The target is a RidA family protein from an Alphaproteobacteria bacterium. The binding site spans two helices and their adjoining loops, and the binder is a nanobody.

Target: MRRSVIERLSPEGLYKLRDAGGRAYPQVIRVSQGTQIYLSGLVAVDADGNLIGENDMAAQATAVYENIGRVLAVVGAGPGNAVSCKVFATDLDSYRQHGSSVAGAFFGGSRPTSTVVEVIRLADPRYLIDVQVIAVVDRE

Starting nanobody: EVQLVESGGGLVQAGGSLRLSCVASGITFTEPLNAWYRQPPGNERDWVATIFPRVVADADSVKGRFTVSRDNAKNTLYLQMNSLEPEDTATYYCWDMKHKIWGQGTLVTVSS

All structures and outcomes here are computed; none of these binders was made or assayed. Numbering is sequential along each chain rather than by antibody convention.

Initially, the nanobody's CDR loops lie mainly against the helices, while its framework residues 44–47 meet target loops G78–G80 and G109–R111. Each mutant alters the working design, the best nanobody so far.

## Mutant 1

Binder K98, in CDR3, hydrogen-bonds through its backbone to target E66. What does K98R do?

Prediction: The mutant comes out ahead and becomes the working design. R98 forms a salt bridge with target E66, which probably outweighs the like charge of nearby target R70. Binder Y37 and W95 gain packing against target F106 and A105 respectively, while binder K63 loses its hydrogen bond to target D138.

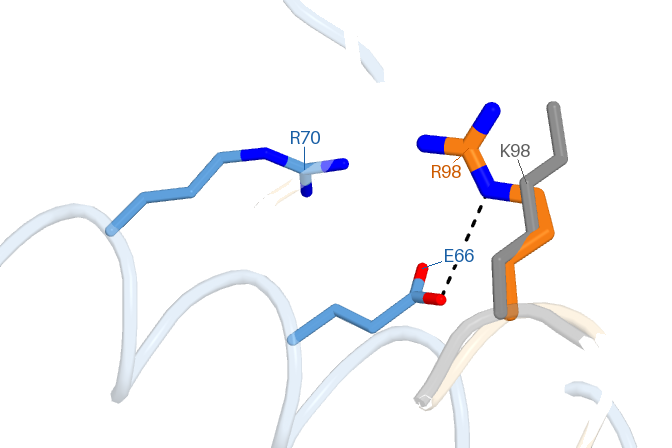
K98R, with the old side chain gray, the new one orange, and target E66 and R70 blue. Here and below, any dashes link polar atoms that lie close in one sampled model; the text counts only contacts that most of the models share.

## Mutant 2

Binder E31 (CDR1) grazes target R70. In CDR3, M97 rests against target Y65, E66 and F106, and K100 touches and hydrogen-bonds to target T62. How do E31Y, M97Y and K100W fare?

Prediction: Binding is predicted to be far weaker, with no reliable placement on the target. Three new aromatic side chains may be too bulky, though none can be blamed individually.

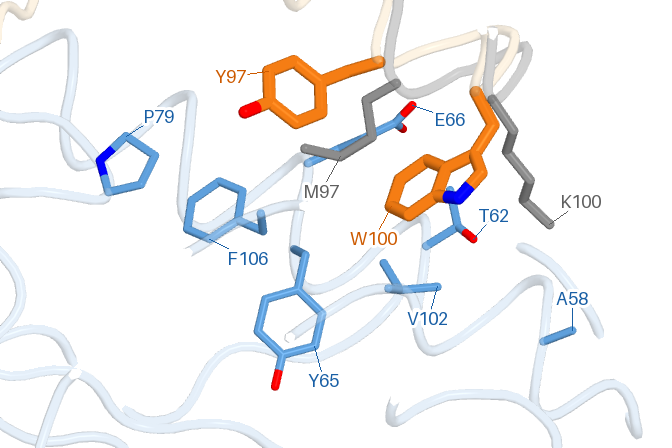
M97Y and K100W overlaid on the working design's pose, near target T62, Y65, E66 and F106.

## Mutant 3

Binder L33 (CDR1) contacts target G69. In CDR2, F52 lies against target R70 and V74, while V56 has no lasting contact. What follows from L33I, F52L and V56P?

Prediction: By the model, this mutant is much less likely to bind. Its orientation is uncertain; the packing may have loosened, or proline may distort CDR2.

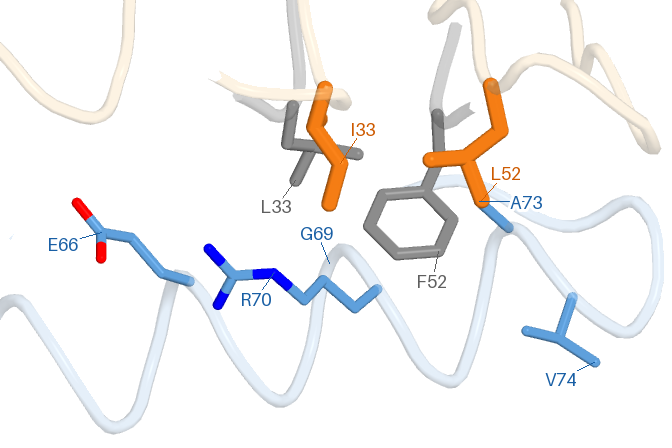
L33I and F52L beside target G69, R70 and V74.

## Mutant 4

Binder A57 (CDR2) sits against target G76 and A77, R98 pairs with target E66, and K100 meets target T62. What about A57F, R98N and K100Y?

Prediction: The combination falls far behind, without a dependable pose. Crowding at the target loop and loss of the salt bridge are both plausible causes.

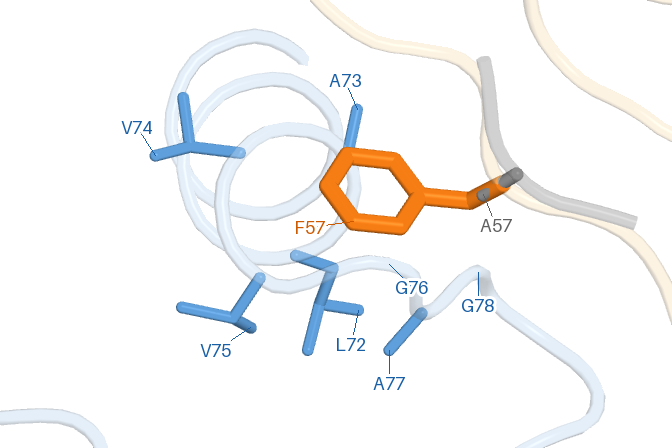
A57F superimposed on the working design's pose, by target G76 and A77.

## Mutant 5

Binder L33 covers target G69, and F52 covers target R70 and V74. How do L33S and F52R affect binding?

Prediction: Much weaker binding is expected, and no clear arrangement emerges. Both mutations remove nonpolar surface, and the new arginine may repel target R70.

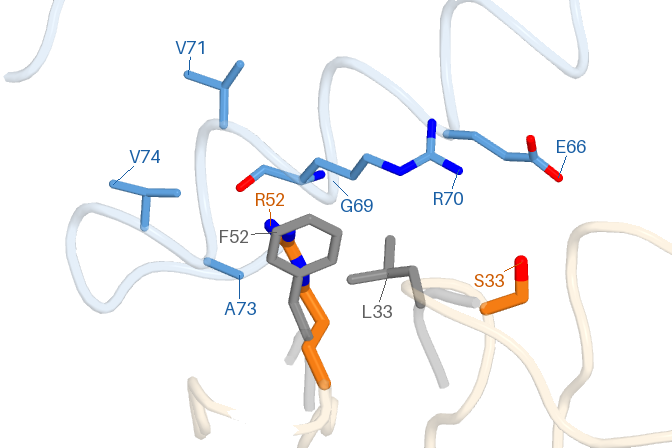
L33S and F52R with target G69, R70 and V74.

## Mutant 6

Binder V56 lacks a steady partner, whereas R98 has its salt bridge to target E66. What happens with V56Y and R98Y?

Prediction: The pair lands far behind and cannot be placed reliably. Tyrosine lacks arginine's charge, a likely cost, although V56Y may also contribute.

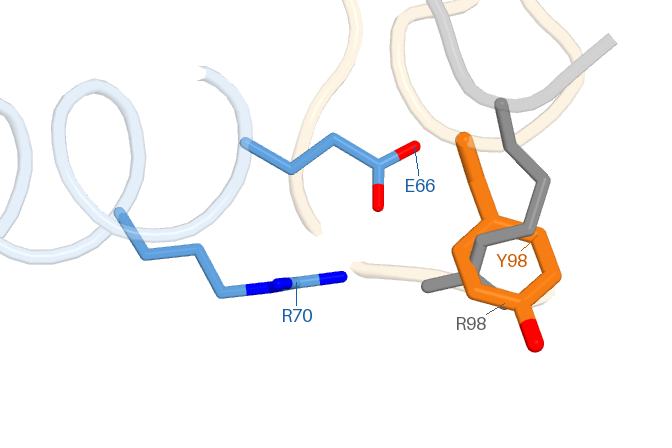
R98Y laid onto the working design's pose, near target E66 and R70.

## Mutant 7

Binder A57 nestles against target G76 and A77. What does A57G do alone?

Prediction: The mutant is predicted to bind more weakly, and its pose is uncertain. Removing the methyl group probably sacrifices packing and may loosen CDR2.

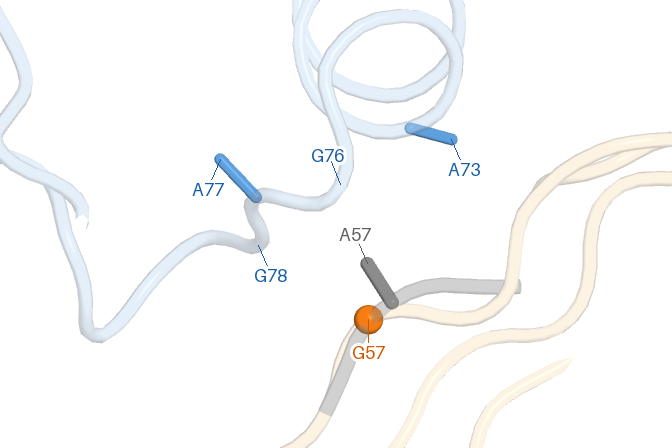
A57G beside target G76 and A77.

## Mutant 8

Binder A57 meets target G76 and A77, while W95 (CDR3) leans on target A105 and F106. Where do A57Q and W95F leave the design?

Prediction: It comes out far behind, with no settled binding mode. Glutamine may be too long for its space, or the smaller ring may cover the helix less well.

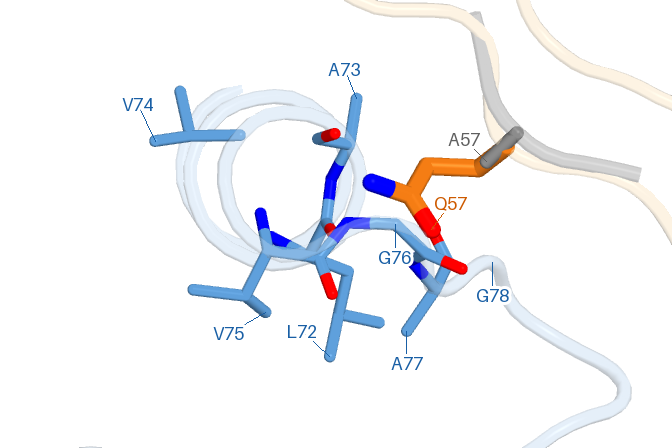
A57Q overlaid on the working design's pose, at target G76 and A77.

## Mutant 9

Binder R98 pairs with target E66, close to target R70. What is the effect of R98N by itself?

Prediction: Binding becomes far less likely by the model, which finds no convincing pose. This isolates position 98: short, neutral asparagine presumably cannot replace the attraction to target E66. The same mutation could be enough to explain mutant 4.

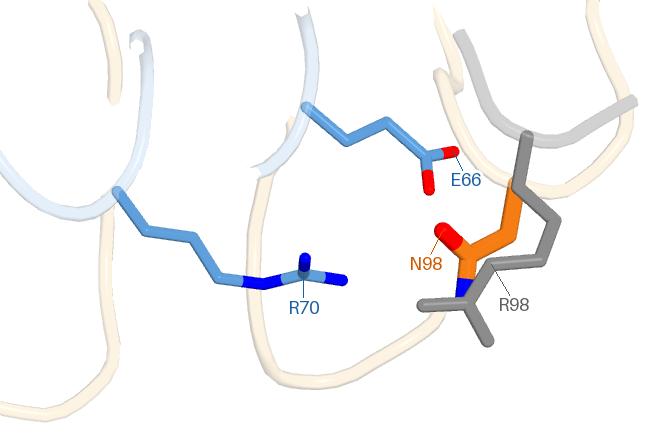
R98N placed on the working design's pose, with target E66 and R70.

## Mutant 10

Binder F29 (CDR1) makes no consistent contact, and A57 touches target G76 and A77. How does F29I with A57G compare?

Prediction: It comes out behind the working design. I29 also lacks a steady contact, and G57 only brushes the target loop, supporting the idea that alanine's methyl supplies useful packing.

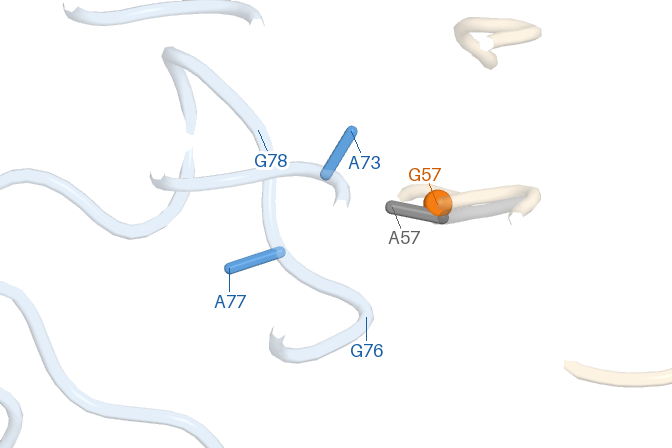
A57G near target A73, G76, A77 and G78.

## Mutant 11

Binder F52 contacts target R70 and V74, A57 target G76 and A77, and R98 target E66. What do F52L, A57V and R98D bring?

Prediction: The mutant is expected to bind far more weakly, and its placement is unresolved. Aspartate may repel target E66, though the other mutations could add to the loss.

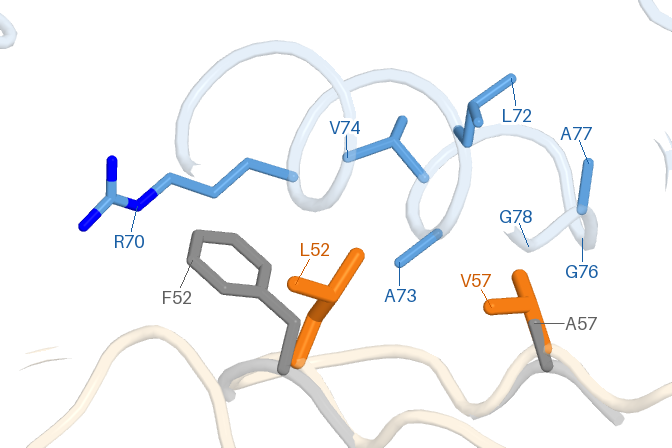
F52L and A57V superimposed on the working design's pose, near target R70, V74, G76 and A77.

## Mutant 12

Binder V55 (CDR2) touches target A73, M97 lies on target Y65, E66 and F106, and K100 hydrogen-bonds to target T62. What results from V55H, M97I and K100Q?

Prediction: This mutant comes out far ahead, and all three mutations enter the working design. H55 reaches both target A73 and V74, I97 keeps target Y65 and E66 but not F106, and Q100 only skims target T62 and V102. Histidine's broader coverage or isoleucine's lower flexibility might help, but the contacts do not clearly explain so large a gain.

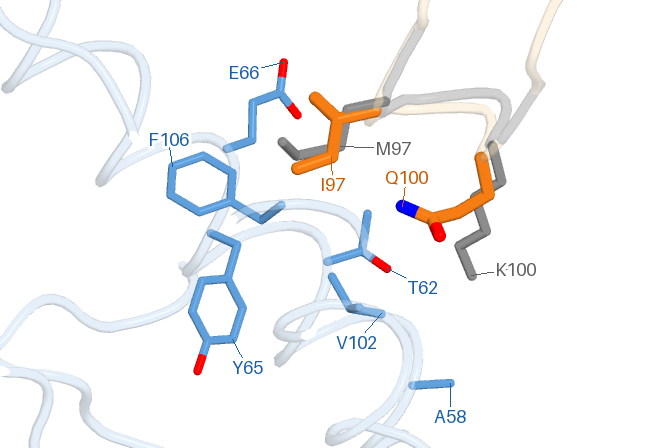
M97I and K100Q among target T62, Y65, E66, V102 and F106.

## Mutant 13

Binder F52 rests on target R70 and V74, W95 on target A105 and F106, and I97 on target Y65 and E66. How do F52L, W95Y and I97V fare?

Prediction: Modelled binding is much weaker. L52 shifts to target G69 and A73, Y95 keeps only target A105, and V97 makes just glancing contacts. All three side chains shrink, probably leaving the interface underfilled.

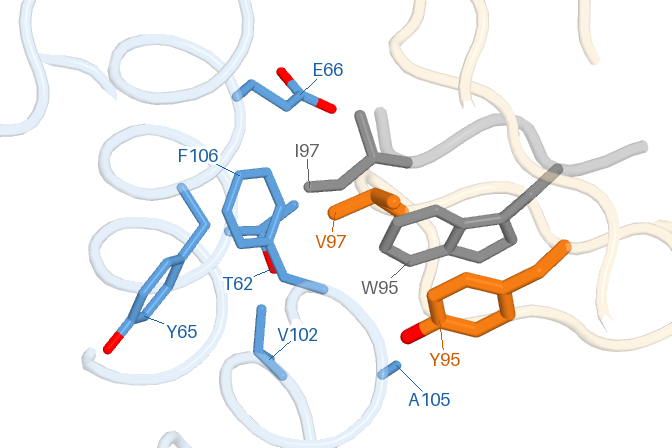
W95Y and I97V with target Y65, E66, A105 and F106.

## Mutant 14

Binder F52 lies against target R70 and V74; its neighbor P53 has no regular contact. What do F52Y and P53E do?

Prediction: Tighter binding is predicted, and both are carried forward. Y52 keeps the same partners and E53 gains none, so the contacts leave the improvement unexplained. Longer-range attraction between E53 and target R70 is one possibility.

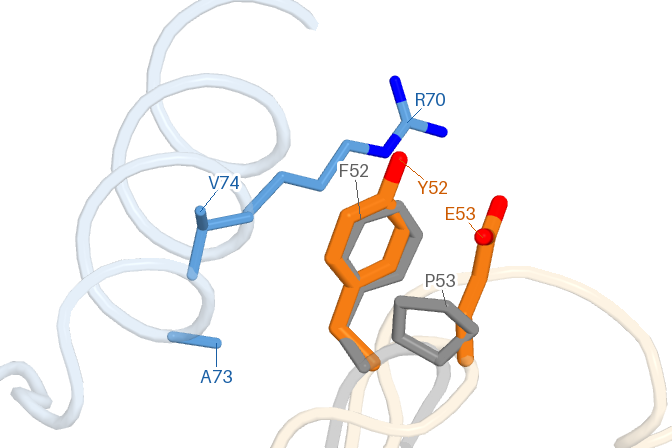
F52Y and P53E near target R70, A73 and V74.

## Mutant 15

Binder P32 (CDR1) grazes target E66, Y52 covers target R70 and V74, and I97 meets target Y65 and E66. What follows from P32D, Y52W and I97N?

Prediction: The mutant comes out behind. D32 and W52 keep their predecessors' contacts, while N97 gives up target Y65 and hydrogen-bonds to target E66 and the T62 backbone. Elsewhere, binder L33 and Y37 gain hydrogen bonds and Q100 gains packing, but binder D46 loses its hydrogen bond to target G109, and binder W95 and R98 lose packing on target F106 and E66 respectively. The new polar contacts may not repay these losses, and D32 may repel target E66.

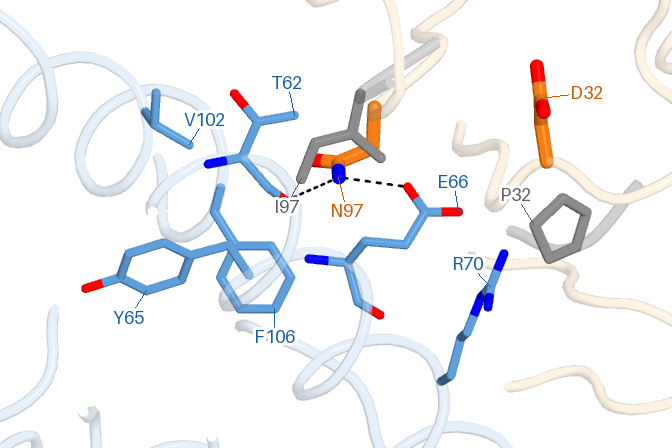
P32D and I97N beside target T62, Y65 and E66.

## What the target wants

The best design is mutant 14, which carries F52Y, P53E, V55H, M97I, K98R and K100Q. It is far ahead of the start in the prediction, with a confidently modelled interface.

Final nanobody: EVQLVESGGGLVQAGGSLRLSCVASGITFTEPLNAWYRQPPGNERDWVATIYERHVADADSVKGRFTVSRDNAKNTLYLQMNSLEPEDTATYYCWDIRHQIWGQGTLVTVSS

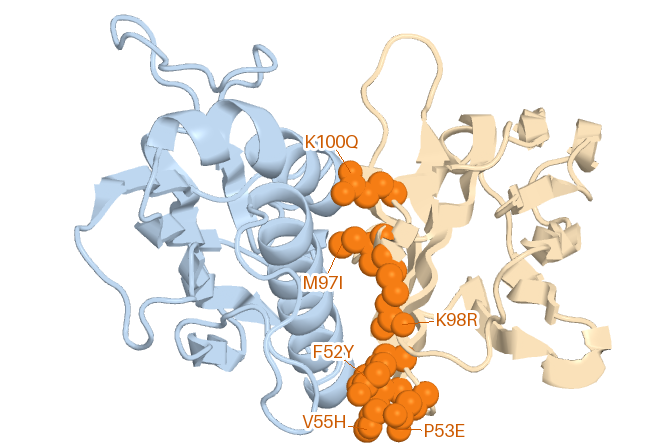
The final complex, with the target pale blue, the binder pale orange, and side chains that differ from the start as orange spheres.

Single mutations give the clearest guidance. The predictions favor arginine at binder position 98, opposite target E66; every mutant with a neutral or acidic residue there falls far behind. At binder position 57 they favor alanine against target G76 and A77. Glycine seems too small, and larger residues appear only in combinations that lose.

Evidence from combined mutations is less specific. On the binder, it favors leucine at 33, an aromatic ring such as tyrosine at 52, histidine at 55, tryptophan at 95 and nonpolar isoleucine at 97, together covering the two helices. Binder E53 and Q100 accompany gains without firm contacts of their own. Framework Y37 and residues 44–47 engage target F106 and the loops in the final model, but are never varied.

Overall, the predictions favor keeping the charge pair and snug packing, and avoiding mutants that shrink the helix-facing side chains or trade their nonpolar contacts for hydrogen bonds.